# Lab notebook: an antibody Fv against an RNA end recognition domain protein

The target is the MJ1316 RNA cyclic group end recognition domain-containing protein, a bacterial protein whose sequence here may be one domain of a longer chain.

Target sequence: MIPIQDLLHRIRWDPEFGRGEFVIGYYDRVEHKIIRVQFREIAFPKDGPGVFELIDHEGQVHTIPLHRVRSVYKNGELIWHRE

The site mixes strands, loops and a short helical stretch. Basic residues (Arg29, His32, His62, His67, Arg68) lie among acidic ones (Glu31, Asp56, Glu58), with small nonpolar patches at Val30, Val51 and Pro65. The binder is an antibody Fv; H: marks its heavy chain and L: its light chain, and residues without a prefix in the text belong to the target. Numbering is sequential along each chain.

Starting Fv, the first baseline: VH: QVQLQQSGADLVRPGASVKLSCTASGFTFTKNLMHWVKQRPEQGLEWIGRIYPKNGDTKYAPKFQDKATLTADTSSNTAYLQLSSLTSEDTAVYYCGRLDDRDSWGQGTTLTVSS VL: DIVMTQSQKLMSTSVGDRVSITCKASQIVEDDVAWYQQKPGQSPKPLIYLASLRFTGVPDRFTGSGSGTDFTLTINNVQSDDLADYFCLQDDKEPYTFGAGTKLELK

Modelled complex:
Amino acid sequence: MIPIQDLLHRIRWDPEFGRGEFVIGYYDRVEHKIIRVQFREIAFPKDGPGVFELIDHEGQVHTIPLHRVRSVYKNGELIWHRE
Amino acid sequence: QVQLQQSGADLVRPGASVKLSCTASGFTFTKNLMHWVKQRPEQGLEWIGRIYPKNGDTKYAPKFQDKATLTADTSSNTAYLQLSSLTSEDTAVYYCGRLDDRDSWGQGTTLTVSS
Amino acid sequence: DIVMTQSQKLMSTSVGDRVSITCKASQIVEDDVAWYQQKPGQSPKPLIYLASLRFTGVPDRFTGSGSGTDFTLTINNVQSDDLADYFCLQDDKEPYTFGAGTKLELK
Repeated sequence: MIPIQDLLHRIRWDPEFGRGEFVIGYYDRVEHKIIRVQFREIAFPKDGPGVFELIDHEGQVHTIPLHRVRSVYKNGELIWHRE
Repeated sequence: QVQLQQSGADLVRPGASVKLSCTASGFTFTKNLMHWVKQRPEQGLEWIGRIYPKNGDTKYAPKFQDKATLTADTSSNTAYLQLSSLTSEDTAVYYCGRLDDRDSWGQGTTLTVSS
Repeated sequence: DIVMTQSQKLMSTSVGDRVSITCKASQIVEDDVAWYQQKPGQSPKPLIYLASLRFTGVPDRFTGSGSGTDFTLTINNVQSDDLADYFCLQDDKEPYTFGAGTKLELK
């Protein structure tokens, strides 16, 4: 498996590979389970390598480290995972 | 504005039990872990454990497994730390708080265990 | 349990100096390290989370760095208001553990 950072970079910047619906599964330490979010719902801060950001329904920023990413799906197909 | 208001200082005798409180405002109580931390001058900060108020799920540091009980009352947005079989080693300041990107701490409760 | 070692218990410095406070984990904790400032009679104030991210309202003269086992809080242009105890925390693996603290005082 390639490093998650390289996969996410490819999704962002490769116009052919990045075409499609991507879903990120990450471990949520509050709910103690894998939460799935669409790639279009996350942001990558300029000065924070190794994290991504979510905006919750209340407009609050939640910062997730990439080491908590567990799976990535492309058009419903699992393309990346780790234990 | 996030606020964690802890109960006032307490003086108790050895062998007793005490229940310390932490009332939350300014965030959704049921969607946030509540952590408890013990602080003593010579032993520093020690993580006691945490509770998830949504379902009451708890985790404890092994050192506190038989000392501490964490509970939460979602109707009052209040978390509780109960300490049993008190000894002088339980004399400390106790903090409640959130960690991670939403880190916030209460003002602390001073507990004194004295014979 | 993961031991977080702050080898410097006391550091003396002058206003305007650069100070580096270190914290070493006994095993890899990824980037799940936080830094706190505590003044006498106060609760800990969060400075840094995820090793390098500043909390809102924390001056940019405070910077966090490191990964894995070796972590550093750097205070540039030390101010008299920075006189405090500084603690690291690993929150990668339960039980979460704190460093013993580094007291920063001015000469």

In the starting model, the heavy chain covers Val30, Glu31 and His32 with CDR-H2 and reaches Arg29, Asp56, His62 and Arg68 with CDR-H3. The light chain faces Arg29, His67 and Arg68 with acidic residues, and Thr63, Val51 and Pro65 with L:Tyr49, L:Leu53 and L:Leu50.

All structures and binding outcomes here are calculated, not measured.

## Round 1: H:Tyr52Phe + H:Asp101Glu

This pair touches CDR-H2 and CDR-H3. Predicted affinity falls sharply, so the baseline stays. Before, H:Tyr52 packs against Val30 and Glu31 and hydrogen-bonds to Glu31, while H:Asp101 bonds to His62 and the Thr63 backbone. Afterwards neither new side chain is placed with confidence. Phe lacks the polar hydroxyl and Glu is longer than Asp, either of which may hurt; the round cannot separate them.

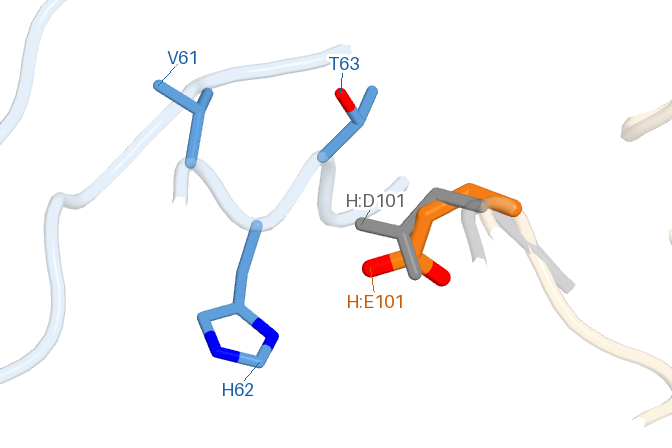
Close-up of H:Asp101Glu near target Val61, His62 and Thr63, with the old side chain gray, the new one orange and the target blue. Throughout, dashed lines are the polar contacts of just the one model drawn; only those that persist from model to model count as bonds in the text.

## Round 2: L:Asp31Glu

With this CDR-L1 replacement, computed binding goes up, and L:Glu31 joins the baseline. Both the old and new side chains only graze His67, so the contacts do not account for the gain. One possibility is that the longer acid carries its negative charge closer to this basic part of the target.

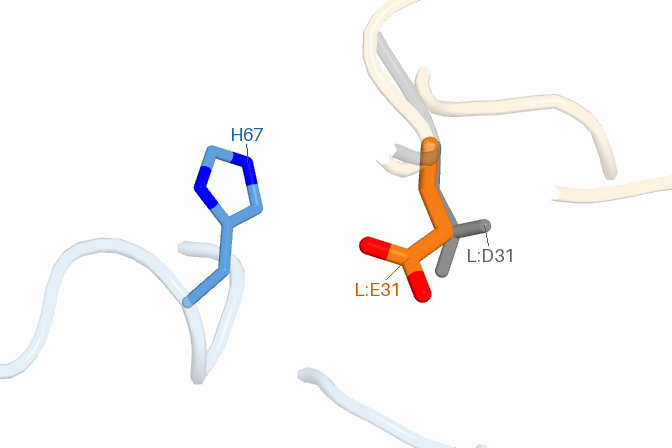
Close-up of L:Asp31Glu near target His67.

## Round 3: H:Lys31Arg + L:Asp32Ser

One replacement sits in CDR-H1, the other in CDR-L1. Computed binding drops by a wide margin, and both are discarded. H:Lys31 trades a hydrogen bond to His57 for packing against it. L:Asp32 had salt bridges to Arg29 and Arg68 and a hydrogen bond to His67; Ser has only slight contact with all three. Losing a negative charge beside two arginines is a plausible cost, though the pair leaves the blame shared.

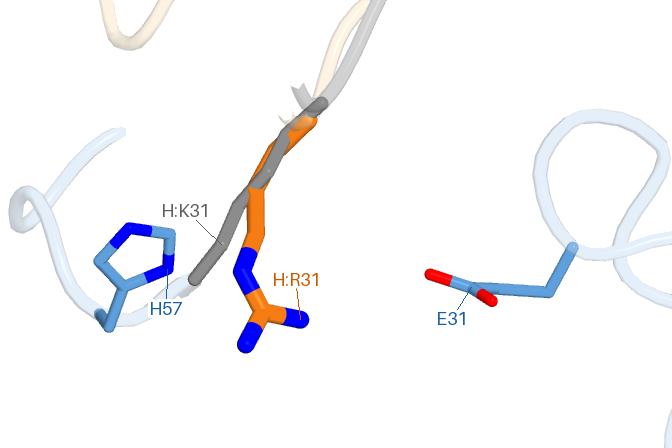
Close-up of H:Lys31Arg near target Glu31 and His57.

## Round 4: H:Asp103Asn

Here a CDR-H3 acid becomes its neutral counterpart. Predicted affinity is essentially unchanged, and the baseline stands. Neither side chain holds a steady contact with the target. The model also loses the salt bridges from nearby H:Asp100 to Arg29 and Arg68, yet the prediction does not move; the contacts leave that unexplained.

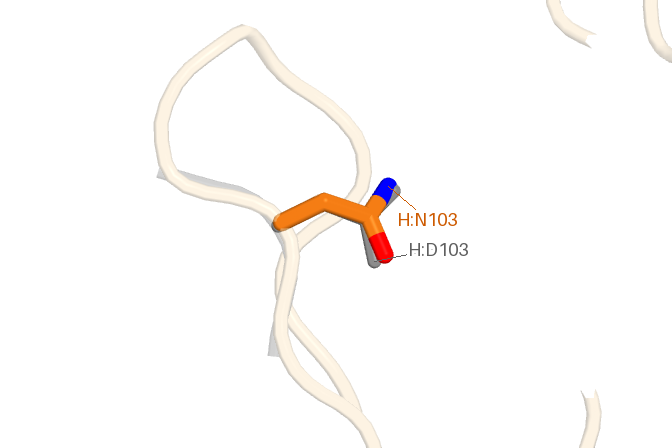
Close-up of H:Asp103Asn, with no target residue close enough to be drawn.

## Round 5: L:Tyr96Trp

This swaps one aromatic for a larger one in CDR-L3. The predicted affinity falls steeply, and Tyr is kept. Both side chains touch Arg29 only lightly, but salt bridges disappear elsewhere: H:Asp100 to Arg68 and L:Asp32 to Arg29. The extra bulk of Trp may disturb its surroundings.

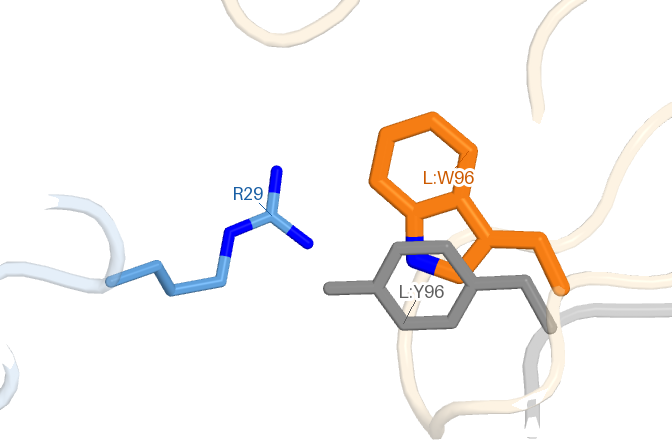
Close-up of L:Tyr96Trp near target Arg29.

## Round 6: H:Tyr52His

CDR-H2 position 52 changes again, this time alone. Predicted affinity rises, and H:His52 enters the baseline. His keeps the packing on Val30 and Glu31 and the hydrogen bond to Glu31, while H:Lys54 loses its salt bridge to Glu31. The listed contacts therefore do not explain the improvement; a smaller ring that is still polar may simply suit this spot beside an acid.

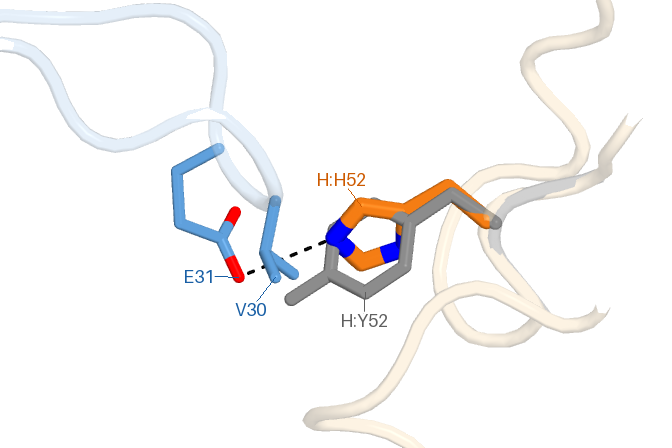
Close-up of H:Tyr52His near target Val30 and Glu31.

## Round 7: H:Leu33Thr

A nonpolar CDR-H1 residue becomes a small polar one, and computed binding goes down. Leu stays. H:Leu33 packs on Val30; Thr instead forms hydrogen bonds with the Val30 backbone and packs on His32. Around it, H:Arg50 gives up its hydrogen bond to His32, and H:His52 loses both its packing on Val30 and its bond to Glu31. The new bonds seem not to repay the lost nonpolar contact and the disturbed neighbors.

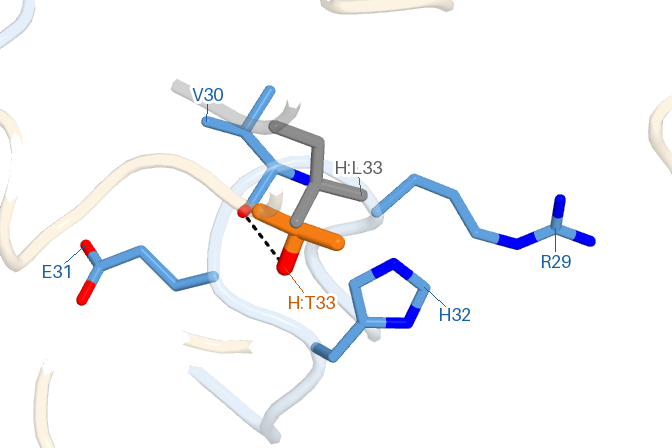
Close-up of H:Leu33Thr near target Arg29, Val30, Glu31 and His32.

## Round 8: L:Tyr96Gln

Position 96 of CDR-L3 now receives a polar, non-aromatic side chain. Computed binding falls, and the baseline is unchanged. Tyr's light touch on Arg29 becomes no steady contact at all. With Trp also unfavorable here, the likely reading is that this position depends on both an aromatic ring and a moderate size.

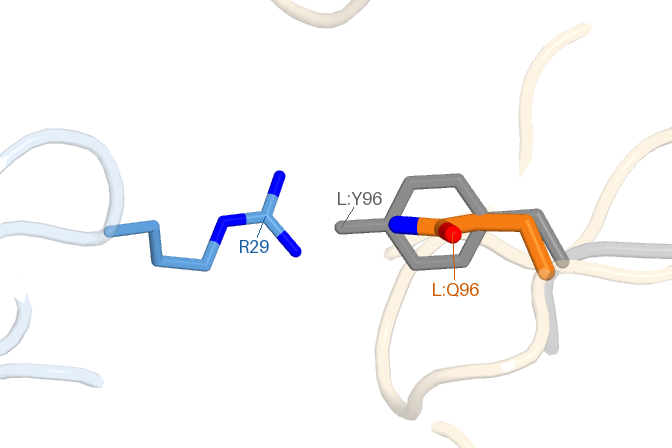
Close-up of L:Tyr96Gln near target Arg29.

## Round 9: L:Asp32Thr + L:Leu50Tyr

These replacements fall in CDR-L1 and CDR-L2. Predicted affinity goes down, and neither is carried forward. L:Thr32 merely brushes Arg29, His67 and Arg68, where Asp made salt bridges and a hydrogen bond. L:Tyr50 keeps packing on Pro65 and adds packing and a backbone-directed hydrogen bond at Thr63. Loss of the acid's charge may outweigh those additions, but the effect of Tyr50 alone is unknown.

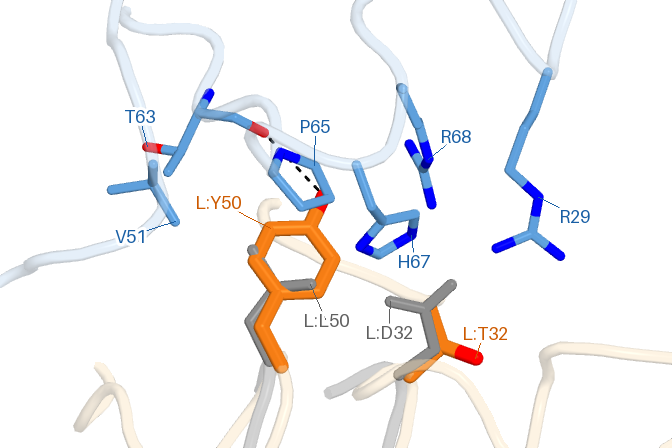
Close-up of L:Leu50Tyr and L:Asp32Thr near target Arg29, Val51, Thr63, Pro65, His67 and Arg68.

## Round 10: H:Arg50Leu

In CDR-H2, a charged side chain gives way to a nonpolar one. Computed binding goes down by a large step, so Arg remains. H:Arg50 hydrogen-bonds to His32; the position of Leu is uncertain in the model. Leu cannot make a side-chain hydrogen bond, which probably contributes to the loss.

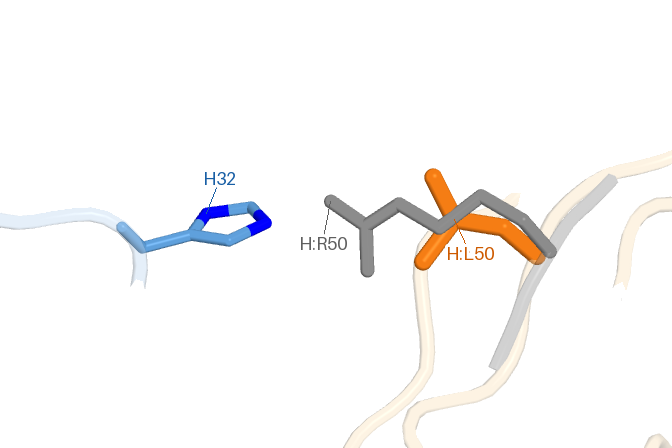
Close-up of H:Arg50Leu near target His32.

## Round 11: H:His52Leu + H:Asp57Gly

Both replacements are in CDR-H2. Predicted affinity falls, and the baseline keeps His and Asp. Leu still packs on Val30 but loses the packing and hydrogen bond at Glu31, while Gly57 gives up a faint contact with His32. H:Lys54 regains its salt bridge to Glu31 and H:Thr28 packs on Glu58, without rescuing the prediction. Loss of the polar ring at 52 is a reasonable suspect, but not an isolated cause.

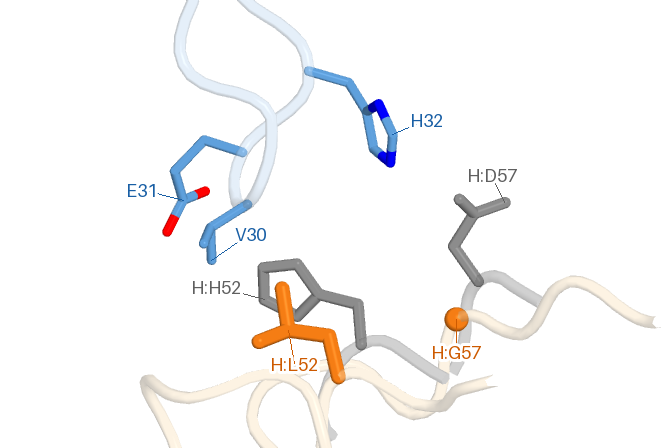
Close-up of H:His52Leu and H:Asp57Gly near target Val30, Glu31 and His32.

## Round 12: L:Asp32Gln

This CDR-L1 replacement is tested alone, and the computed binding goes down. Asp is retained. Its salt bridges to Arg29 and Arg68 and its hydrogen bond to His67 shrink to one hydrogen bond with Arg68. L:Tyr96 gains a hydrogen bond to Arg29, evidently not enough to compensate. Gln is polar but uncharged, a poorer match for two arginines.

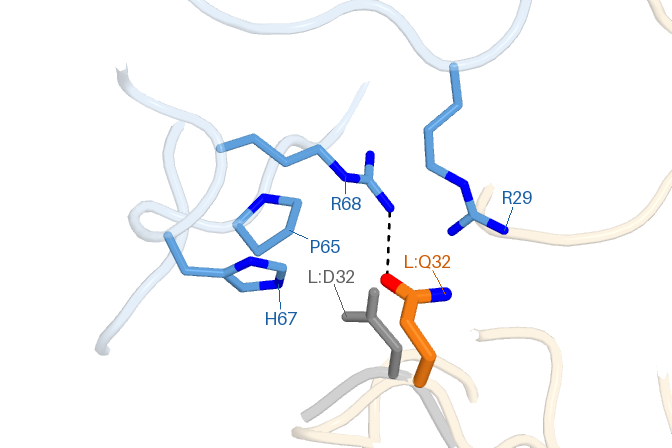
Close-up of L:Asp32Gln near target Arg29, Pro65, His67 and Arg68.

## Round 13: L:Tyr49Lys

A framework aromatic next to CDR-L2 becomes a flexible, positively charged residue. Predicted affinity stays about level, and the baseline does not change. Packing on Thr63 weakens to a glancing contact, and H:Asp100 again loses its salt bridges to Arg29 and Arg68. Why these losses cost nothing in the prediction is unclear.

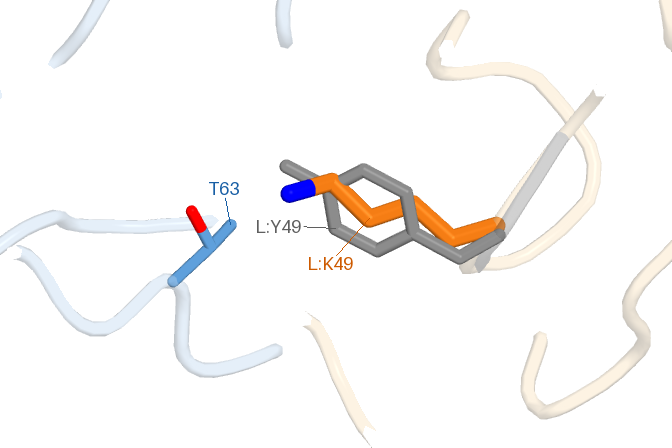
Close-up of L:Tyr49Lys near target Thr63.

## Round 14: L:Tyr49Phe + L:Leu50Ile

Two neighboring light-chain residues change together. Computed binding goes up, and both become part of the baseline. Phe49 still packs on Thr63, and Ile50 extends Leu's packing on Pro65 to Val51 and Thr63. Elsewhere, H:Lys31 gains a salt bridge to Glu58. Wider nonpolar contact may help, but the separate contributions are unresolved.

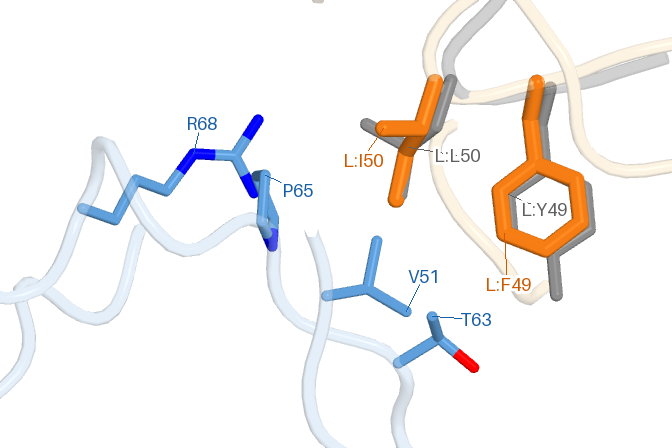
Close-up of L:Leu50Ile and L:Tyr49Phe near target Val51, Thr63, Pro65 and Arg68.

## Round 15: H:Leu33Thr + H:Arg102Asn

Thr33 returns, now with a CDR-H3 replacement. Predicted affinity falls heavily, and both are dropped. Thr exchanges packing on Val30 for a hydrogen bond to its backbone. H:Arg102 loses its salt bridge to Asp56 and hydrogen bond to His62, leaving Asn with a bond to Gln60. Removing the positive charge opposite Asp56 probably matters, though Thr33 is already unfavorable by itself.

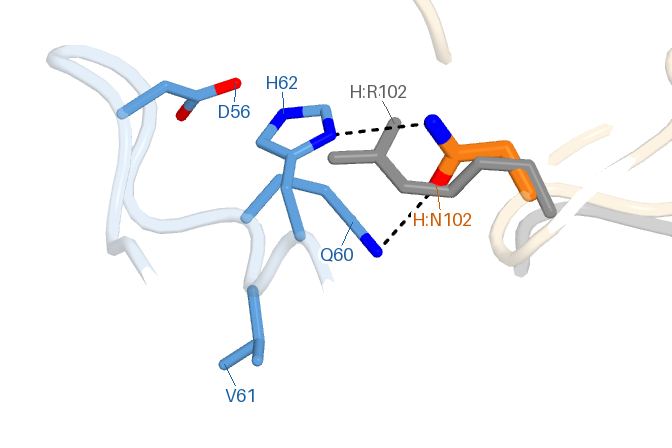
Close-up of H:Arg102Asn near target Asp56, Gln60, Val61 and His62.

## Round 16: L:Glu30Asp + L:Asp32Glu

Two CDR-L1 acids change length but keep their charge. Computed binding goes down, so the baseline holds. Asp30 still packs on His67. Glu32 retains the contacts with His67 and Arg68 and adds a salt bridge to Arg29, while H:Lys31 loses its salt bridge to Glu58. That lost bridge may contribute, but the pair does not settle it.

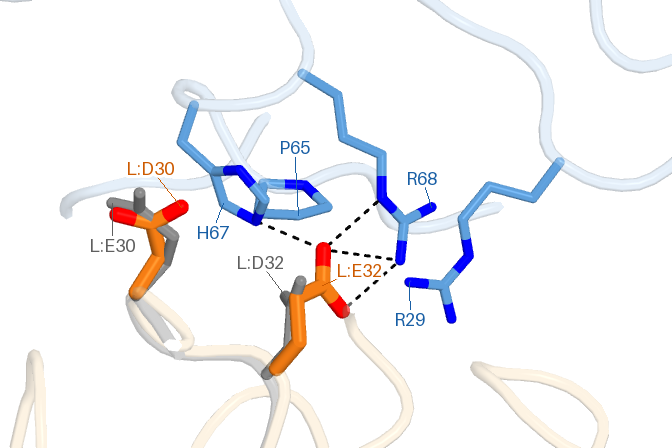
Close-up of L:Asp32Glu and L:Glu30Asp near target Arg29, Pro65, His67 and Arg68.

## Round 17: L:Asp32Glu

The same CDR-L1 replacement now stands alone. Predicted affinity falls again, and Asp32 stays. Glu keeps every listed contact and gains the Arg29 salt bridge, so the contacts do not explain the drop. The longer side chain may fit less well despite its matching charge.

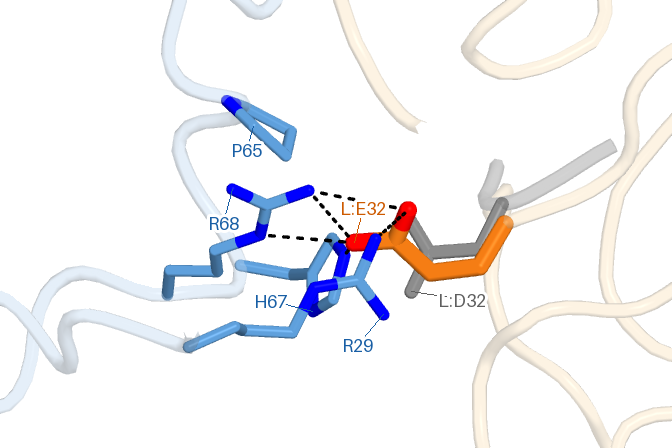
Close-up of L:Asp32Glu near target Arg29, Pro65, His67 and Arg68.

## The best design

The overall best is the baseline from Round 14, carrying L:Asp31Glu, H:Tyr52His, L:Tyr49Phe and L:Leu50Ile. Its predicted affinity is far above that of the starting Fv, and its modelled interface is held with moderate confidence.

Final Fv: VH: QVQLQQSGADLVRPGASVKLSCTASGFTFTKNLMHWVKQRPEQGLEWIGRIHPKNGDTKYAPKFQDKATLTADTSSNTAYLQLSSLTSEDTAVYYCGRLDDRDSWGQGTTLTVSS VL: DIVMTQSQKLMSTSVGDRVSITCKASQIVEEDVAWYQQKPGQSPKPLIFIASLRFTGVPDRFTGSGSGTDFTLTINNVQSDDLADYFCLQDDKEPYTFGAGTKLELK

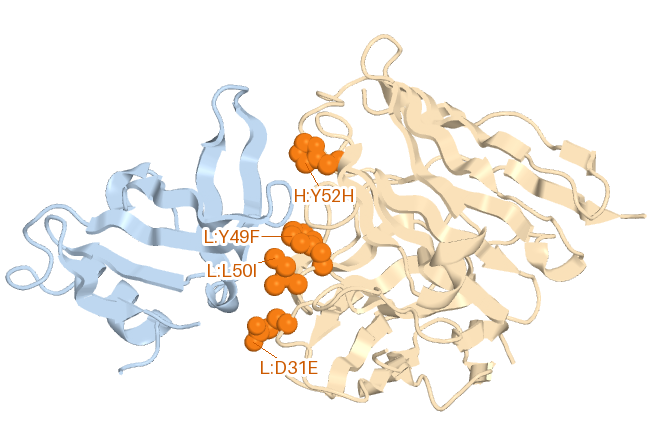
The whole final complex, with the target pale blue, the binder pale orange and the side chains that differ from the start shown as orange spheres.

## What this target wants from a binder

Around Val30, Glu31 and His32, the predictions favor a nonpolar H:Leu33, a hydrogen-bonding H:Arg50 and a polar ring at H:52, with His preferred to Tyr. Thr at H:33 and Leu at H:50 are best avoided. Phe and Leu at H:52 look poor too, though each was tested only alongside another replacement.

Near Arg29, His67 and Arg68, they favor acids of particular lengths: Asp at L:32 and Glu at L:31. At L:32, neither neutral Gln nor longer Glu is a good substitute, so charge alone is not enough. L:Tyr96 is also worth keeping, since both Trp and Gln lower predicted affinity.

By Val51, Thr63 and Pro65, the Phe49 and Ile50 pair on the light chain is favored, as a pair only. L:49 itself appears tolerant, since Lys leaves the prediction level.

In CDR-H3, keeping H:Asp101 and H:Arg102 is the cautious choice, as their replacements were tested only in combinations. H:Asp103 tolerates Asn. The salt bridges of H:Asp100 can vanish from the model without a predicted penalty, a reminder that a listed contact is a clue to binding, not a measure of it.